# Mutating a nanobody against ICEBs1 excisionase

The target was the bacterial ICEBs1 excisionase: MKGIFMNAKDVQDFLDVSRTTAYQIINDMNQDLLKLGYRVQRGKVNREYFMEKYCYKPTNAKEV

The starting nanobody, numbered sequentially along its chain, was: EVQLVESGGGLVQPGRSLTLSCAASGFTVSDYVMTWYRQAPGKQRELVAFILGDFIFYADSVKGRFTISRDNAKNSIYLQMNSLRPEDTALYYCAAIAFERDDDDSFVRYWGQGTQVTVSS

Here is the predicted structure of the unmutated complex.
Amino acid sequence: MKGIFMNAKDVQDFLDVSRTTAYQIINDMNQDLLKLGYRVQRGKVNREYFMEKYCYKPTNAKEV
Amino acid sequence: EVQLVESGGGLVQPGRSLTLSCAASGFTVSDYVMTWYRQAPGKQRELVAFILGDFIFYADSVKGRFTISRDNAKNSIYLQMNSLRPEDTALYYCAAIAFERDDDDSFVRYWGQGTQVTVSS
């Protein structure tokens, strides 16, 4: 699954956390992404930004 | 062979401080989501904090008291724990998590064995 937002369940599986904690993480990450000029949706975090910006960073060009 | 080794736990009085360390080998900490979890007896494991690139998250119960940091030269992460409370008593362990390179639906997760923190009068 790629190119789509990570929902709370995806975050729960990835970080092995409760649903409540997953939503807290998504909210905090989206606040950070908003400050960086990224587009966000409530209850989800952009998978491409998560992979590119924070966790899996290819050497290719990227966009803000 | 991947290893995560926690250290720095102990018995301390409420209001005191401890610094936990997690030394990694077999991978580079800057390539992973590096996390601290804790589990008290009879309770479910909970996330304490993680560091991912420049992003840092803290559980509400530890915000303002705990600080996670990463030292890439030592391939380690740390958890500075200030103003410790009895409810912080738990086995603390670090984990490293990343998506597999060719399969964005799969991820790897490595765990340390943990270090005990006991906060008691």

All structures and effects on binding described here are a prediction model's presumably reasonable guesses, not measurements.

## Design 1: Ala98 to Gly, Phe99 to Trp, Phe107 to Tyr

Together, these mutations in the binder's CDR3 were predicted to be neutral, so the starting sequence remained the parent, meaning the best design so far and the basis for the next. Trp99 kept the old phenylalanine's contacts with target Met6, Phe14 and Met51 but lost Arg47 and Phe50. Tyr107 still lay against target Asp13 and Phe14, and position 98 stayed marginal.

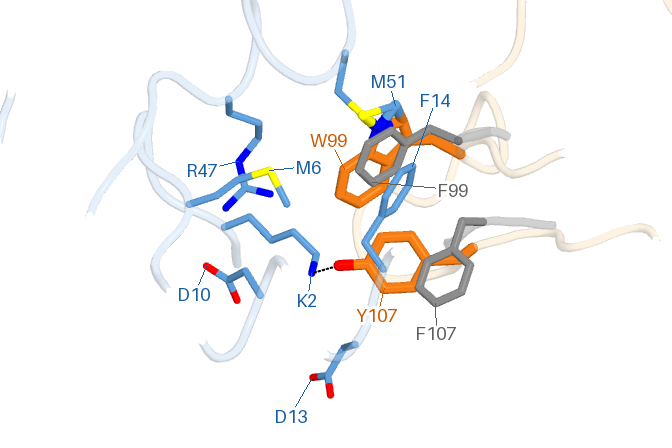
Phe99 to Trp and Phe107 to Tyr near target Met6, Asp13, Phe14 and Met51, with old side chains gray, new ones orange and target residues blue. The close-ups each come from a single predicted structure, whose polar contacts are dashed; the text goes by what most predictions agree on, which may be fewer bonds.

## Design 2: Val33 to Phe, Ala98 to Lys, Glu100 to Tyr

The calculation favored this design, which became the parent. In CDR1, Val33 had reached only target Phe14, whereas the larger Phe33 also reached target Phe50, plausibly filling out an aromatic cluster. In CDR3, Lys98 made no lasting contact and Tyr100 only grazed target Met51, but binder Arg101 and Asp105 gained salt bridges to target Glu48 and Arg47, respectively. No single mutation could be credited.

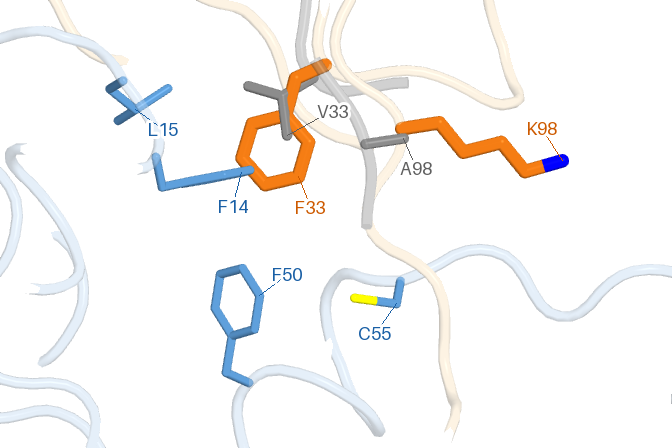
Val33 to Phe and Ala98 to Lys, with target Phe14, Leu15, Phe50 and Cys55.

## Design 3: Phe55 to Lys, Phe99 to Leu, Phe107 to Lys

Replacing these three rings gave a poorer predicted binder, and the parent stayed. In CDR2, Lys55 formed salt bridges with target Asp28 and Asp32 but lost Met29. In CDR3, Leu99 no longer reached target Met6 or Met51, while Lys107 kept target Phe14 and hydrogen-bonded to the Asp13 backbone. The new polar contacts apparently did not repay the lost hydrophobic packing.

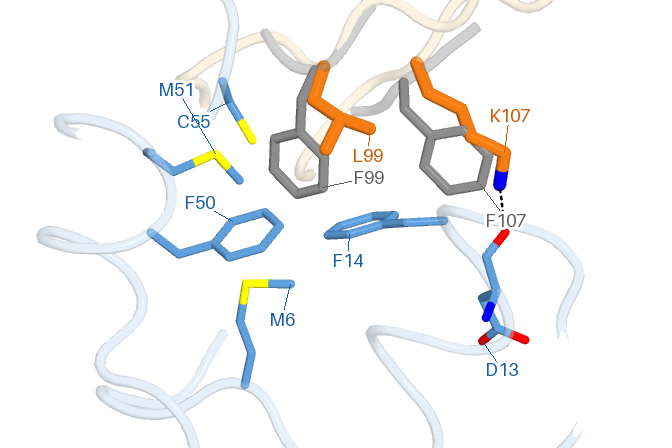
Phe99 to Leu and Phe107 to Lys, with target Met6, Asp13, Phe14 and Met51.

## Design 4: Phe57 to His

This single CDR2 mutation was predicted to be deleterious and was dropped. Phe57 had lain along a target helix, across Thr21, Gln24, Ile25 and Asp28. Histidine hydrogen-bonded to target Asp28 but packed against Ile25 alone, suggesting that broad coverage of the helix was worth more than the added bond.

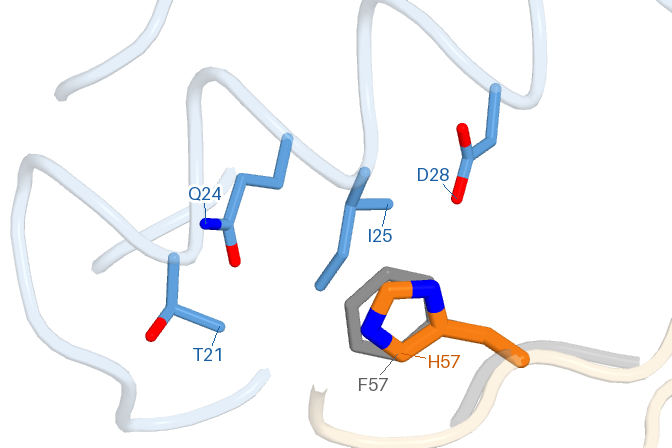
Phe57 to His, with target Thr21, Gln24, Ile25 and Asp28.

## Design 5: Asp31 to Asn, Phe50 to Trp, Phe99 to Tyr

The result was a large predicted loss, and the parent was retained. In that parent, Asp31 in CDR1 had no stable contact, binder Phe50 in CDR2 met target Leu15 and Ile25, and Phe99 occupied a hydrophobic patch. Extra bulk or a buried hydroxyl may have fitted poorly, but the mutant could not be placed reliably on the target, leaving the cause unknown.

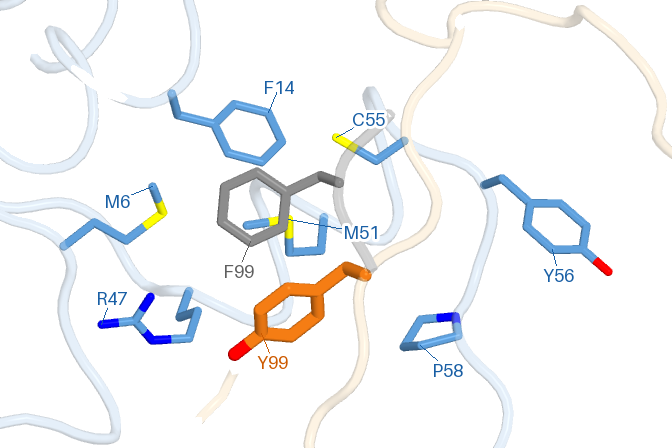
Phe99 to Tyr, with target Met6, Phe14, Met51 and Cys55.

## Design 6: Phe33 to Tyr, Phe57 to Met

This pair was strongly disfavored by the calculation and was discarded. It added a hydroxyl to the CDR1 ring lying against target Phe14 and Phe50, and replaced the flat CDR2 ring over target Ile25 with a flexible chain. Either could have disturbed packing, but the modelled complex was too uncertain to show new contacts.

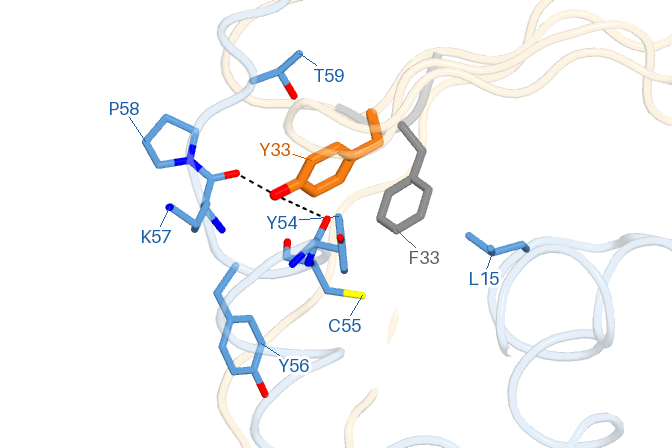
Phe33 to Tyr, with target Leu15, Tyr54, Cys55 and Tyr56.

## Design 7: Phe50 to Leu, Leu52 to Ile, Phe55 to Val

This CDR2 variant was expected to be a weaker binder and was not kept. Binder Leu50 lost target Ile25 and only brushed Leu15. Val55 held target Asp32 and Tyr54 but lost Asp28 and Met29, while Ile52 still met target Tyr54. Binder Phe57 and Phe99 also lost target Asp28 and Met6, respectively. Hydrophobicity alone seemed insufficient without the reach of the rings.

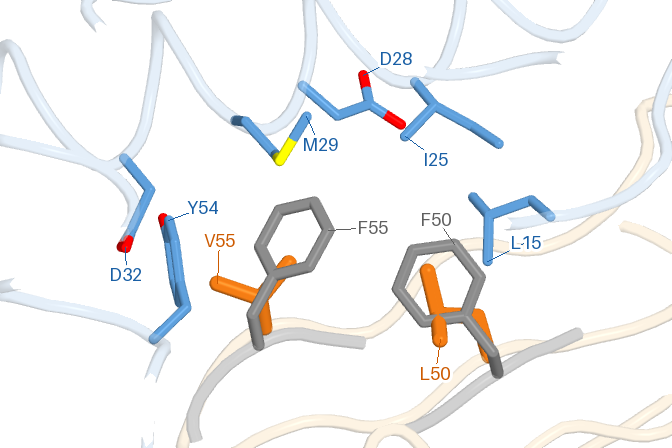
Phe55 to Val and Phe50 to Leu, with target Leu15, Ile25, Met29 and Tyr54.

## Design 8: Tyr100 to Phe, Phe107 to Trp

These CDR3 swaps brought neither a predicted gain nor a loss, and the parent stood. Position 100 still only skimmed target Met51, and Trp107 covered target Asp13 as well as Phe14. Both sites appeared to tolerate a different aromatic ring.

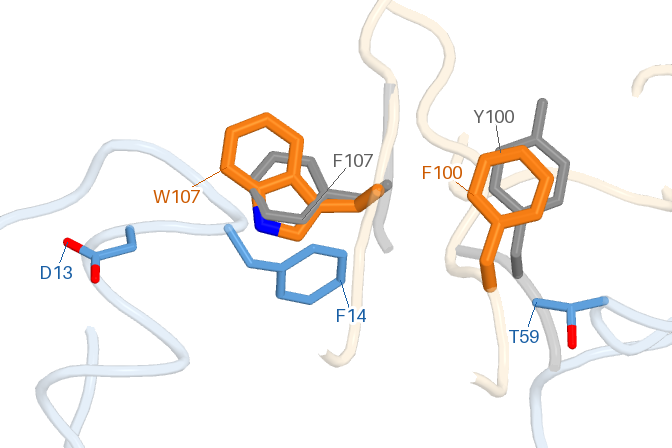
Phe107 to Trp and Tyr100 to Phe, with target Asp13, Phe14 and Thr59.

## Design 9: Phe55 to Met, Arg101 to Tyr, Arg109 to Ala

A far poorer predicted binder resulted, and it was set aside. In the parent's CDR3, Arg101 had paired with target Glu48, and Arg109 had hydrogen-bonded to the backbone of target Asp13 and Phe14. Both arginines were removed along with the CDR2 ring against target Met29 and Tyr54. No trustworthy arrangement of the complex emerged, and the damage could not be apportioned.

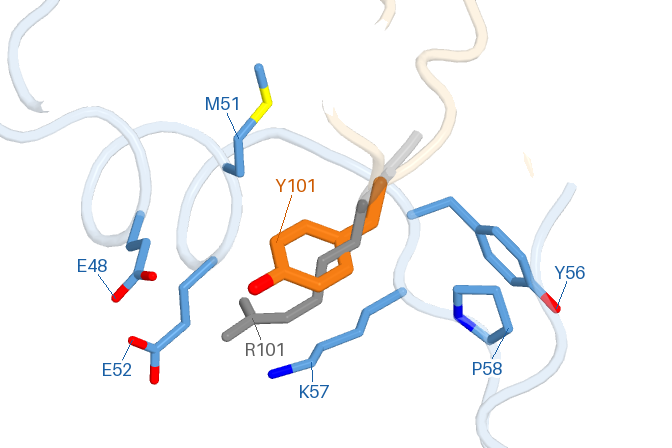
Arg101 to Tyr, with target Glu48, Met51, Glu52 and Tyr56.

## Design 10: Phe33 to Ala, Asp105 to Ser

The calculation disfavored these mutations, leaving the parent unchanged. In CDR1, Ala33 kept target Phe14 but fell short of target Phe50. In CDR3, Ser105 kept target Lys2 but lost Met51 and the salt bridge to Arg47. Binder Arg101 also let go of target Glu48 and Met51. Reduced packing and lost charge pairing were both plausible causes.

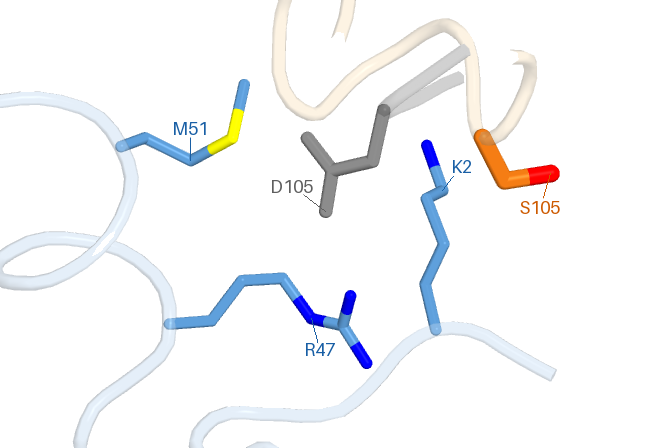
Asp105 to Ser, with target Lys2, Arg47 and Met51.

## Design 11: Asp31 to Trp, Arg101 to Gly

This combination was a predicted gain and became the parent. Where Asp31 had lacked a steady partner, Trp31 gave CDR1 a contact with target Lys57, in the C-terminal stretch. In CDR3, Gly101 gave up the salt bridge to target Glu48, which was evidently dispensable here. Binder Phe99 also lost target Cys55, and binder Asp105 came near the like-charged target Asp10. The broad indole surface or a more flexible CDR3 may have outweighed these costs.

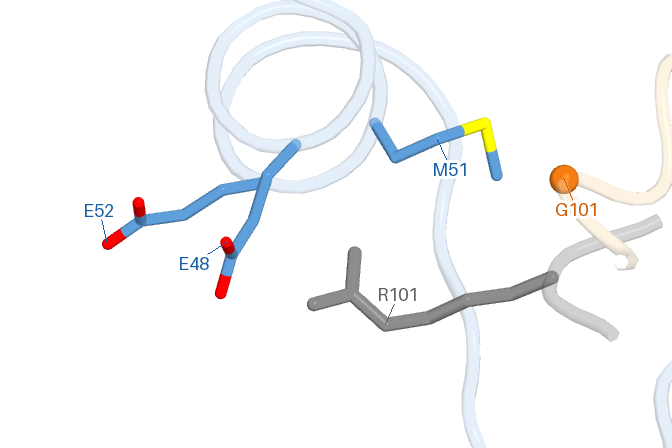
Arg101 to Gly, with target Glu48, Met51 and Glu52.

## Design 12: Phe107 to Tyr

On its own, this CDR3 mutation was predicted to be neutral and was not carried forward. The ring stayed against target Phe14 and exchanged packing against target Asp13 for a hydrogen bond to its backbone. Such bonds replace bonds to water, which may be why nothing was gained.

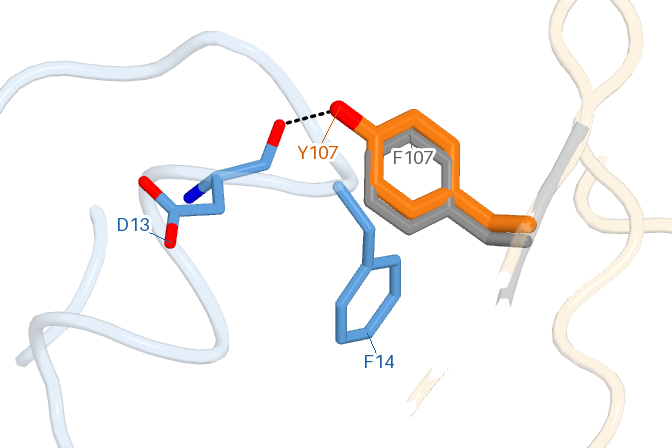
Phe107 to Tyr, with target Asp13 and Phe14.

## Design 13: Phe99 to Glu

With this charge in CDR3, the nanobody was expected to be a weaker binder, so Phe99 stayed. Glutamate formed salt bridges with target Lys2, Arg47 and Lys53 but abandoned Met6, Phe14 and Phe50. Binder Phe55 also lost target Tyr54. As in design 3, pairing with nearby charges seemed a poor substitute for covering a hydrophobic patch.

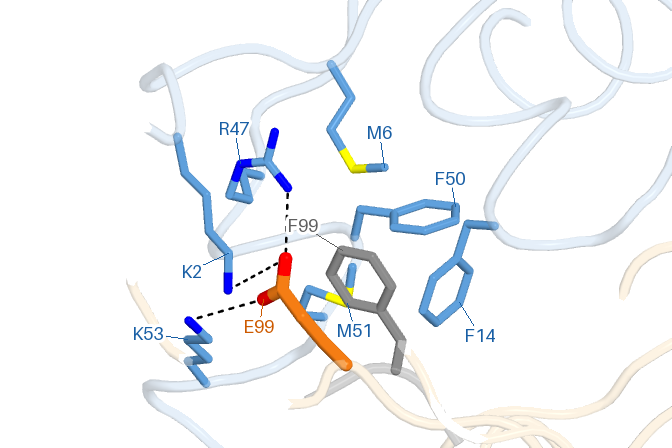
Phe99 to Glu, with target Lys2, Met6, Phe14, Arg47, Phe50 and Lys53.

## Design 14: Leu52 to Ala

Shortening this CDR2 side chain was predicted to be beneficial, and the design became the parent. Leu52 had rested against target Phe50 and Tyr54, whereas alanine hardly reached Tyr54. However, binder Phe33 gained target Met29 and Tyr54, and binder Phe50 also gained Met29. Leucine had probably kept those rings from settling onto the target, an effect visible only by looking beyond the mutated residue.

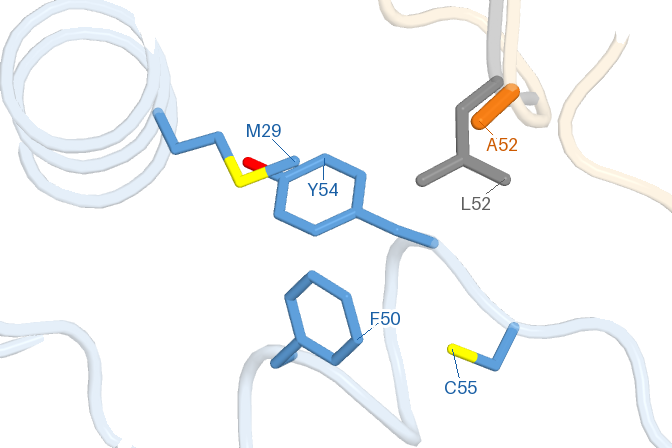
Leu52 to Ala, with target Met29, Phe50, Tyr54 and Cys55.

## Design 15: Phe55 to His

This CDR2 mutation gave a predicted loss and was dropped. Histidine retained the contacts with target Asp28, Met29, Asp32 and Tyr54 and added a hydrogen bond to Asp28, while binder Phe57 lost target Thr21. The contacts explained little, though burying a more polar ring may have carried a cost.

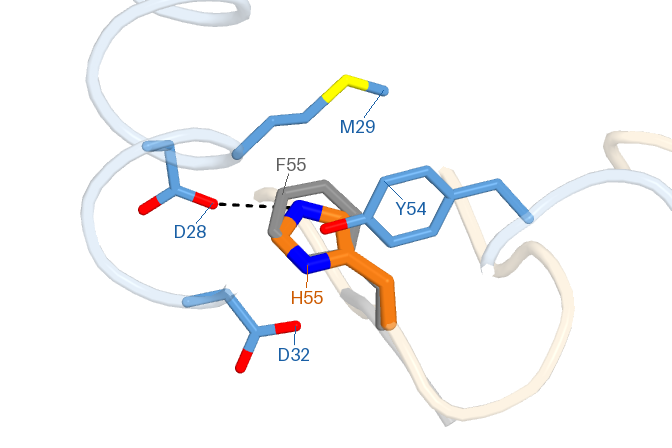
Phe55 to His, with target Asp28, Met29, Asp32 and Tyr54.

## Design 16: Trp31 to Asp, Phe33 to Val

Restoring the starting CDR1 residues was predicted to be strongly deleterious, and the parent was kept. In that parent, Trp31 lay against target Tyr56, Pro58 and Glu63, whereas Asp31 merely grazed target Cys55. Val33 met target Phe14 and Cys55 but lost Met29, Phe50 and Tyr54. Packing gained elsewhere did not compensate, which supported the importance of the two aromatics as a pair without separating their contributions.

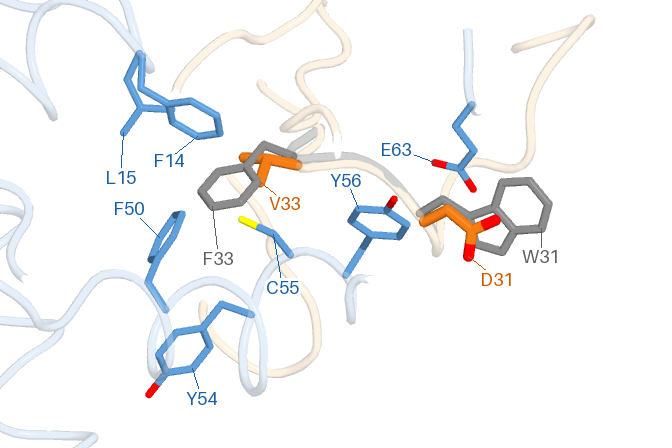
Phe33 to Val and Trp31 to Asp, with target Phe14, Phe50, Tyr54, Tyr56 and Glu63.

## The final design and what the target wants

Design 14 was the best overall and a far better predicted binder than the start, with a confidently modelled interface. It carried Asp31 to Trp, Val33 to Phe, Leu52 to Ala, Ala98 to Lys, Glu100 to Tyr and Arg101 to Gly.

Its sequence was: EVQLVESGGGLVQPGRSLTLSCAASGFTVSWYFMTWYRQAPGKQRELVAFIAGDFIFYADSVKGRFTISRDNAKNSIYLQMNSLRPEDTALYYCAAIKFYGDDDDSFVRYWGQGTQVTVSS

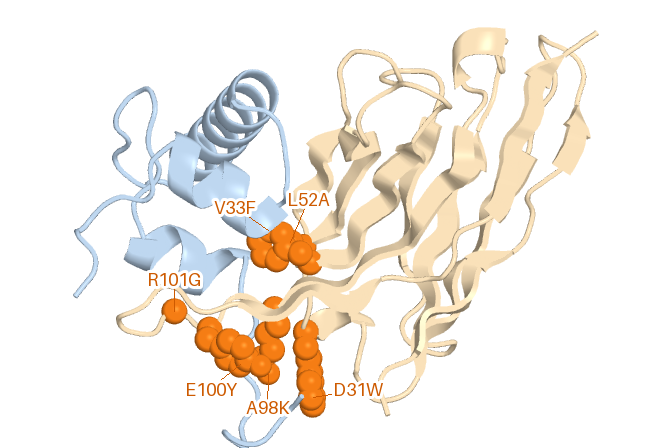
The whole final complex, with the target pale blue, the binder pale orange and side chains that differ from the start as orange spheres.

The predictions favored broad aromatic coverage of the target's helices. Binder Phe33 and Phe99 covered the patch around target Phe14 and Phe50, while binder Phe50, Phe55 and Phe57 covered the surface around target Ile25 and Met29. A small residue at binder position 52 was favored, apparently because it made room for neighboring rings. Trp31, introduced together with Gly101, extended the interface onto the target's C-terminal stretch. Position 107 accepted Phe, Tyr or Trp.

Polar contacts surrounded this core. In the binder's framework, Arg45 paired with target Asp16, Asp60 bonded to target Gln24, and Tyr37 bonded to the backbone of target Leu15, though none was tested by mutation. Binder Asp105 paired with target Arg47, and Arg109 held the backbone of target Asp13 and Phe14. Both were replaced only within disfavored combinations, so keeping them is the cautious choice.

The calculation disfavored trading core phenylalanines for charged, more polar or smaller side chains, even when new salt bridges or hydrogen bonds appeared. Combinations containing Tyr33, or Trp50 with Tyr99, also fared very poorly, so aromatic rings were not freely interchangeable. Overall, the predictions favored a binder with phenylalanines on the hydrophobic patches and enough room for them to pack.